The target was the alpha subunit of translation initiation factor 2 (eif2a) from Pyrococcus abyssi, part of the factor that delivers initiator tRNA to the ribosome. The site was a mostly helical surface, mixing charged and hydrophobic side chains, with a few strand and loop residues alongside.

Target sequence: AREYPEEGEFVVATVKRIHNYGAFLELDEYPGKEAFMHISEVASTWVRNIRDYLKEGQKVVAKVIRVDPRKGHIDLSLRRVTQQQRKAKLQEFKRAQKAENLLKLAAEKLGKDFETAWREVWVPLEEEWGEVYAAFEDAAKDGIDVLKGHVPDEWLPVLKEIIDNYVEVPTVTIDAEFEITVPKPNGVEIIKEALIRARDRANKEKDVEVKFTYLGAPRYRIDITAPDYYKAEEVLESIAEEILRVIKEAGGEATLLRKEK

The binder was a 123-residue nanobody, which began as: QVQLQESGGGLVQAGGSLRLSCAASGDHFVYFAMGWYRQAPGKEREFVATITSGGSTYYADSVKGRFTISRDNAKNTVYLQMNSLKPEDTAVYYCAADLSGYWQGSPDEYDYWGQGTQVTVSS

This is the structural model for those sequences.
Amino acid sequence: AREYPEEGEFVVATVKRIHNYGAFLELDEYPGKEAFMHISEVASTWVRNIRDYLKEGQKVVAKVIRVDPRKGHIDLSLRRVTQQQRKAKLQEFKRAQKAENLLKLAAEKLGKDFETAWREVWVPLEEEWGEVYAAFEDAAKDGIDVLKGHVPDEWLPVLKEIIDNYVEVPTVTIDAEFEITVPKPNGVEIIKEALIRARDRANKEKDVEVKFTYLGAPRYRIDITAPDYYKAEEVLESIAEEILRVIKEAGGEATLLRKEK
Amino acid sequence: QVQLQESGGGLVQAGGSLRLSCAASGDHFVYFAMGWYRQAPGKEREFVATITSGGSTYYADSVKGRFTISRDNAKNTVYLQMNSLKPEDTAVYYCAADLSGYWQGSPDEYDYWGQGTQVTVSS
């Protein structure tokens, strides 16, 4: 939407030409805009050979330090970007590219051009969610109806199909430990069967994954991945109740060892 | 869901060649960036090569000039031609796909991974 970046903005740029005094870059997020990075802005240390730091075709995260729209000058800095800022910007950029590609696919399937998809889907979702991919993630988690009222209804079936196929639900993982003993000749088999049954039942639930790890008698670790901490705890309690019941009925003992958050 | 299946691994003498293939299921493979990563025992997974949705290619320095990545969008397949193989190329090779269509050098958030194919280069 903006023709030029703002001073202080972090941008993704692609190195196009390298000279002894600096490099020229294209701004990936601002089509047709070229920027310059002086050699003094390439690194915090003295740069003897700029080609030790930059390669043509390389994609970098840089900070915009000057914009002169009258002359079309944009100046960039690498040395003023922390590693955290770089990682955050690259993730943001990659998520935007994913969303754009999925929207292009949706537009193709619906027989619409991308300008229409941008106006009818991208803009409203960006406005409401701040980031289009986050809207897709919410739809993957909570169903396509979260988008209803924000985009024209005709988009919903195709977006549902694409989101279901390509967008992973954000998840969390918790862990806990069990102490389990069954004082019988076949006690290990009884324990294994109980753990496998509980795991397989829980893994049938949407977006839930349970994994047991043997830590050495009598200890077993459980890892639960779920859409949120409330669901993860619910699954843990359900599994614990099943295991404790089954093991006790078999003449053994089981105890859930909880960790504090 | 997109599934990736590697093939073409095996045992080869040093100096030899292998061609790895990775078949992708699903619609619109053309939008993915595709990459190859490898992992030797006891080491972290390392970048080998990537090809963007637009066809641009990038290589790790250790394989540049010896390996070539390519794609056939009509067959939903990416290839890794490995020439002049060295014992240090021994690893499990993984195919990866990135839905953003553009990524190089970082394994962080590839969207889909194959199960891997073993490449062993004997001296």

All structures and binding changes described here were computational predictions, not laboratory observations. Each variant made one substitution in the current lead, the best design up to that point, and was compared with it. Residues are numbered sequentially along each chain, not by an antibody scheme.

## V30->Q in CDR1

The first variant replaced the binder's V30 with the longer, polar glutamine. The starting design could not be placed reliably on the target, so the valine had no known partners. Variant V30->Q was predicted to preserve affinity.

Q30 only grazed the target's E108, and such a light touch from a neutral amide probably added little. The starting design remained the current lead.

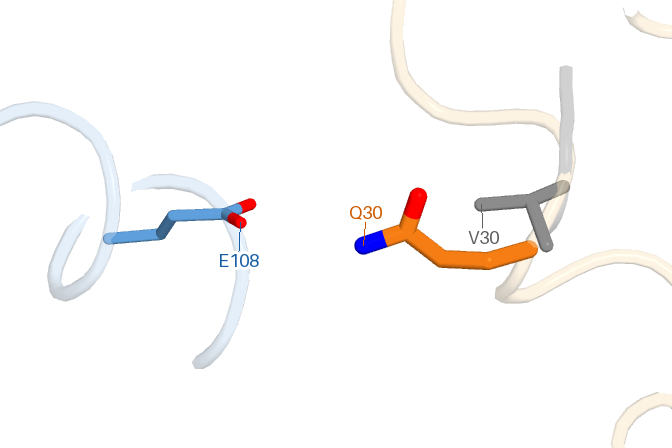
V30->Q beside target E108, with the old side chain in gray, the new one in orange and the target residue in blue. Only one of the repeated predictions is pictured each time, with dashes for its possible hydrogen bonds; the description keeps to bonds found in a majority of the models.

## V30->H in CDR1

The same valine, its contacts still undefined, was next exchanged for histidine. Carrying V30->H, the binder was expected to attach to the target about as firmly as before.

H30 made no consistent contact with the target, which would explain the lack of change. The substitution was not kept.

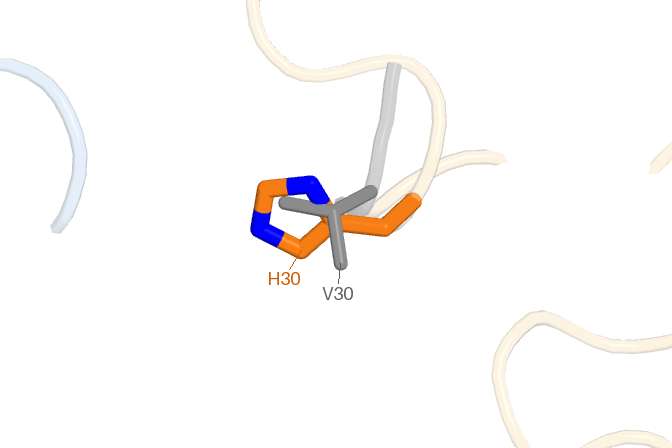
V30->H, with no target residue near enough to be drawn.

## S100->H in CDR3

This variant put a histidine ring in place of the binder's small S100, whose partners in the starting design were also unknown. Given S100->H, predicted binding dropped.

The variant had no dependable placement either, so contacts could not explain the loss. The serine stayed.

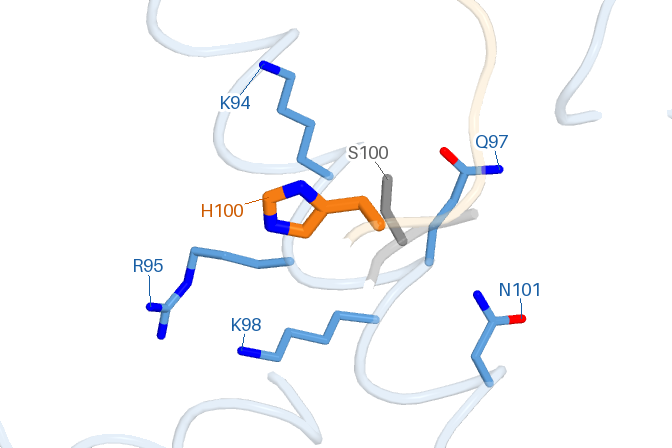
S100->H with target residues K94, R95, Q97, K98 and N101.

## V30->R in CDR1

The binder's V30, still without assigned contacts, became a long, positively charged arginine. With V30->R, computed affinity for the target improved.

R30 formed a salt bridge with the target's E108. Since neither glutamine nor the mostly neutral histidine had helped, the likely requirement was a full positive charge with enough reach to meet the glutamate. This variant became the current lead, and R30 was carried forward.

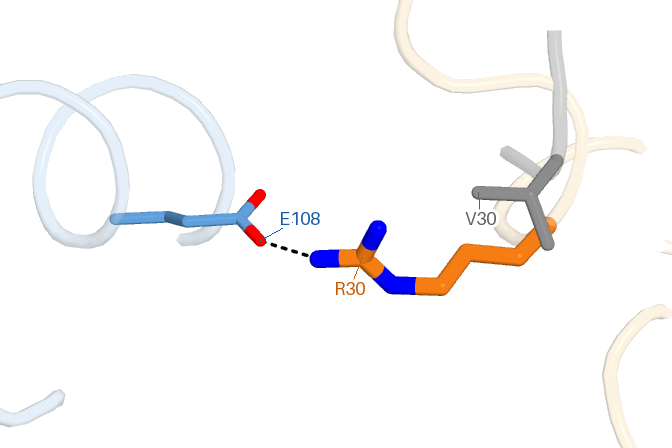
V30->R with target residue E108.

## Q104->W in CDR3

The binder's Q104, which only brushed the target's G57, Q58 and K59, was replaced by tryptophan. With Q104->W in place, modelled binding was about the same as for the current lead.

W104 lay against the target's V12, K59, L90, F93 and K94. Elsewhere, binder Q1 and W103 gained contacts, but binder L99 lost its packing against target L102, and binder S100 its backbone hydrogen bond to target N101. The binder's D27 also came near the like-charged target E161. These costs may have cancelled the benefit of burying the large ring, and the substitution was set aside.

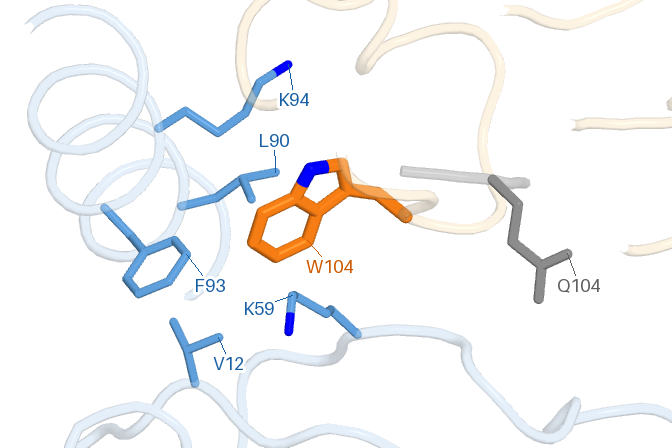
Q104->W with target V12, K59, L90, F93 and K94, the old binder overlaid on the new pose.

## L99->Y in CDR3

Tyrosine replaced the binder's L99, which rested against the target's L102 and hydrogen-bonded through its backbone to N101. The predicted effect of L99->Y on binding was a loss.

Y99 leaned on the target's K98 and N101 instead, and the binder shifted. A few contacts appeared, but others disappeared, including the salt bridge from binder D111 to target K98. The longer, rigid tyrosine probably did not fit the space that suited leucine, and L99 was retained.

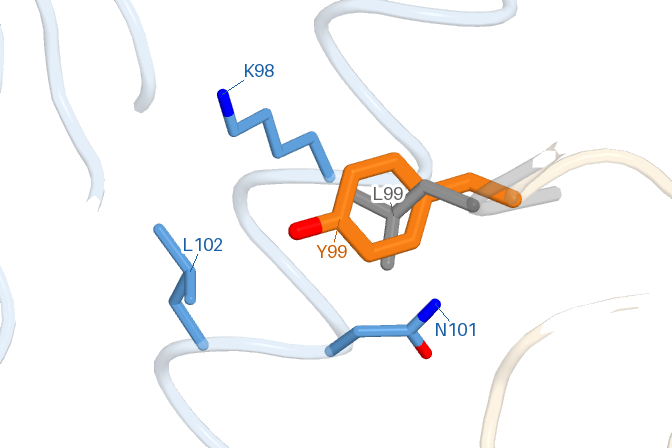
L99->Y with target K98, N101 and L102, the old binder overlaid on the new pose.

## D111->F in CDR3

The binder's D111, the salt-bridge partner of target K98, was changed to phenylalanine. Variant D111->F was predicted to lower affinity.

The binder could no longer be positioned with confidence, so there were no new contacts to read. An uncharged ring cannot replace a carboxylate in an ion pair, making loss of the bridge a plausible cause. D111 stayed.

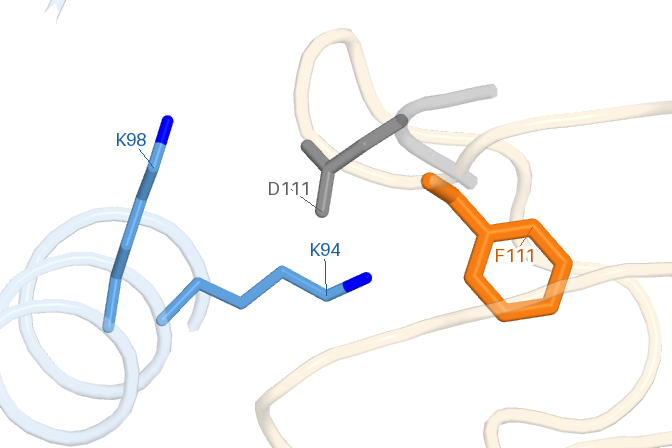
D111->F with target residues K94 and K98.

## Q104->T in CDR3

The binder's Q104, with its glancing contacts to target G57, Q58 and K59, was now shortened to threonine. Carrying Q104->T, the binder was expected to hold the target with roughly equal firmness.

T104 touched only the target's K94. Binder Y31 and F32 gained some packing, while binder E109 lost a backbone hydrogen bond to that lysine and binder D27 again approached target E161. Threonine was probably too small to cover much of the nearby hydrophobic surface. The current lead was unchanged.

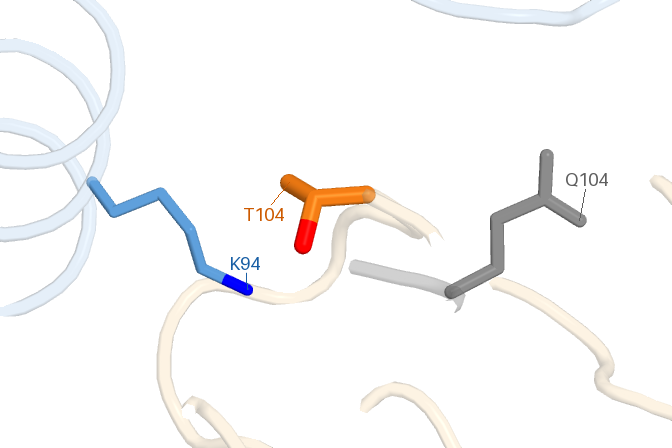
Q104->T with target K94, the old binder overlaid on the new pose.

## Q104->F in CDR3

Phenylalanine was next to replace the binder's Q104 and its faint contacts with target G57, Q58 and K59. Given Q104->F, predicted binding rose sharply.

F104 settled against the target's V12, K59, L90, F93 and K94, and its backbone hydrogen-bonded to R86. Binder Y102 also gained a backbone hydrogen bond to target K94. Three hydrophobic residues and the hydrocarbon stems of two lysines make a natural bed for an aromatic ring. Tryptophan had reached the same five residues, so phenylalanine's advantage may have been that it fitted without costing contacts elsewhere. This variant, carrying R30 and F104, became the current lead.

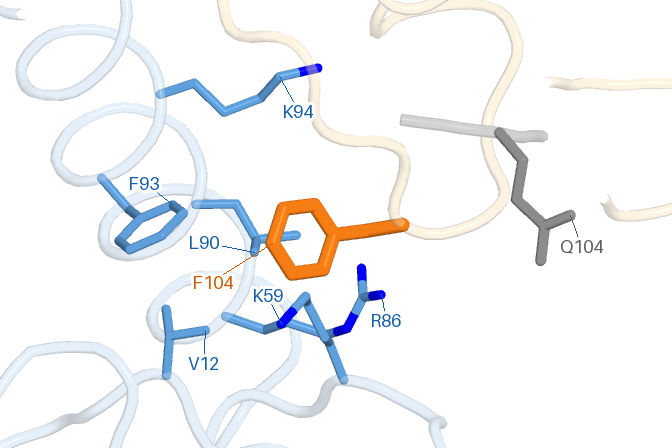
Q104->F with target V12, K59, R86, L90, F93 and K94, the old binder overlaid on the new pose.

## Y112->F in CDR3

This substitution removed the hydroxyl from the binder's Y112, which hydrogen-bonded to the backbone of target Y166. With Y112->F, computed affinity was essentially maintained.

F112 packed against Y166 instead. Binder Q1 gained a backbone hydrogen bond to target N165, while binder F104 lost touch with target V12. The hydroxyl appeared dispensable, perhaps because ring packing made up for it. The current lead kept Y112.

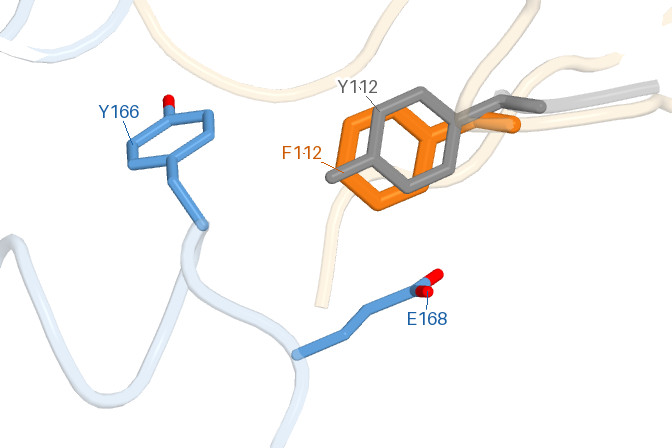
Y112->F with target residues Y166 and E168.

## H28->V in CDR1

Valine replaced the binder's H28, which sat against the target's L105 and Y166 and hydrogen-bonded to the latter. With H28->V in place, modelled binding was stronger than for the current lead.

V28 touched only Y166, and the neighbouring binder residue D27 gained a hydrogen bond to that tyrosine. Binder L99 and Y112 both lost their contacts with it, so the contacts did not fully explain the improvement. Possibly the compact, nonpolar valine let D27 take over the hydrogen bond with better geometry. V28 joined R30 and F104 in the current lead.

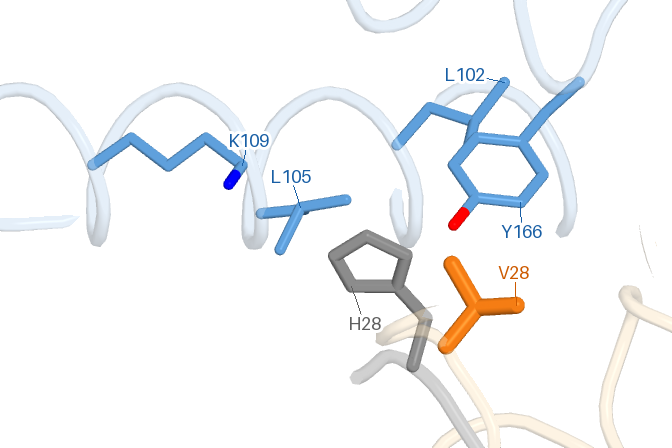
H28->V with target residues L102, L105, K109 and Y166.

## F104->Y in CDR3

This variant added a hydroxyl to the binder's F104, which contacted target V12, K59, L90, F93 and K94 and made a backbone hydrogen bond to R86. The prediction for F104->Y was no appreciable change in binding.

Y104 kept that packing except for V12, and its backbone bonded to target Q58 instead. Binder Y58 and W103 gained contacts while binder S100 and Y102 lost some. The six-membered ring common to both residues probably did most of the work, and the R86 bond did not seem essential. F104 was retained.

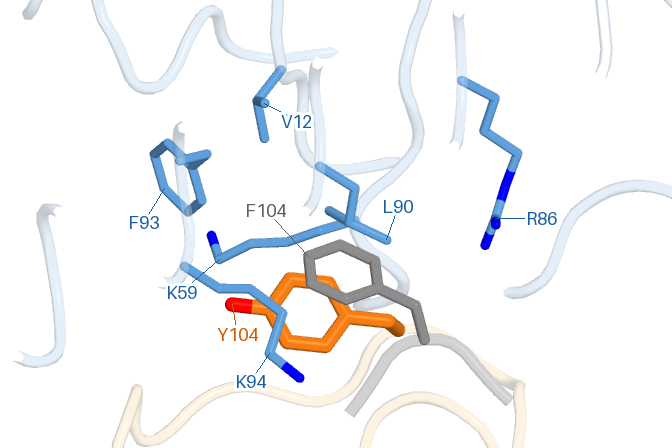
F104->Y with target residues V12, K59, R86, L90, F93 and K94.

## Y102->L in CDR3

Leucine replaced the binder's Y102, which lay across the target's K59, F93 and Q97 and hydrogen-bonded through its backbone to K94. Carrying Y102->L, the binder was expected to attach slightly less firmly.

L102 still met F93 and Q97 but lost the K59 contact and the bond to K94. Binder S100 picked up target Q97, while binder E109 lost its salt bridge to target K94. Leucine seemed to do only part of the broader ring's job, and Y102 stayed.

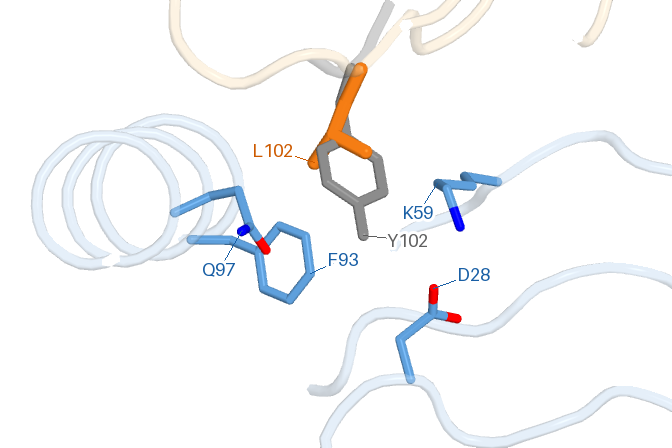
Y102->L with target residues D28, K59, F93 and Q97.

## D27->Q in CDR1

Glutamine replaced the binder's D27, which touched target L105, formed a salt bridge with K109, and hydrogen-bonded to Y166 through both backbone and side chain. Given D27->Q, predicted binding stayed about level.

Q27 kept the L105 contact and the backbone bond to Y166, lost the side-chain bond, and met K109 with a hydrogen bond. Binder E109 gained a backbone hydrogen bond to target K94. A neutral polar group apparently served about as well as a charge here. The current lead kept D27.

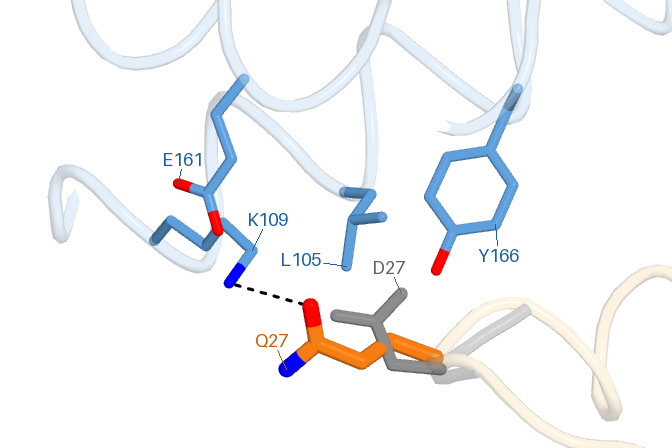
D27->Q with target residues L105, K109, E161 and Y166.

## What this target wants from a binder

The best design combined H28->V, V30->R and Q104->F. It was predicted to bind far better than the start, with a confidently modelled interface.

Final sequence: QVQLQESGGGLVQAGGSLRLSCAASGDVFRYFAMGWYRQAPGKEREFVATITSGGSTYYADSVKGRFTISRDNAKNTVYLQMNSLKPEDTAVYYCAADLSGYWFGSPDEYDYWGQGTQVTVSS

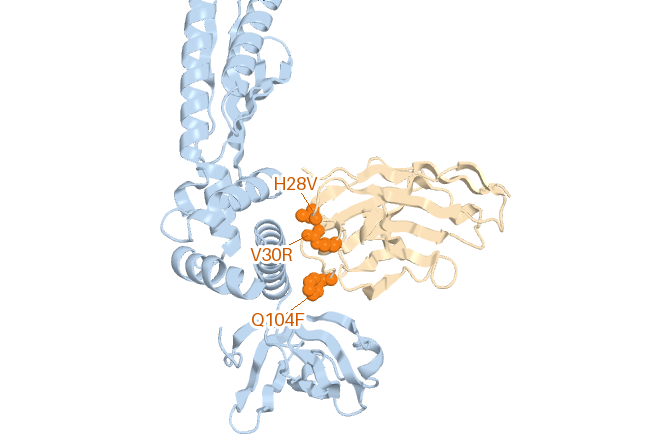
The final complex, with the target in pale blue, the binder in pale orange and the side chains that differ from the start as orange spheres.

In CDR3, the predictions favored a single aromatic ring at binder position 104, phenylalanine or tyrosine, against the target's K59, L90, F93 and K94. They also preferred tyrosine over leucine at 102, though only slightly, along with leucine at 99 and the small serine at 100. Acidic binder residues complemented the target's lysines: D111 paired with K98, and D98 and E109 with K94, although only D111 was tested.

In CDR1, they favored a long, positive side chain at binder position 30 to reach target E108, and a compact hydrophobic one at 28 against target Y166. Binder position 27 accepted aspartate or glutamine, much as 112 in CDR3 accepted tyrosine or phenylalanine.

The predictions argued against bulky rings at binder positions 99 and 100, and against trading the charge at 111 for a hydrophobic ring. Glutamine or histidine at 30 and threonine or tryptophan at 104 brought no predicted gain over the starting residues.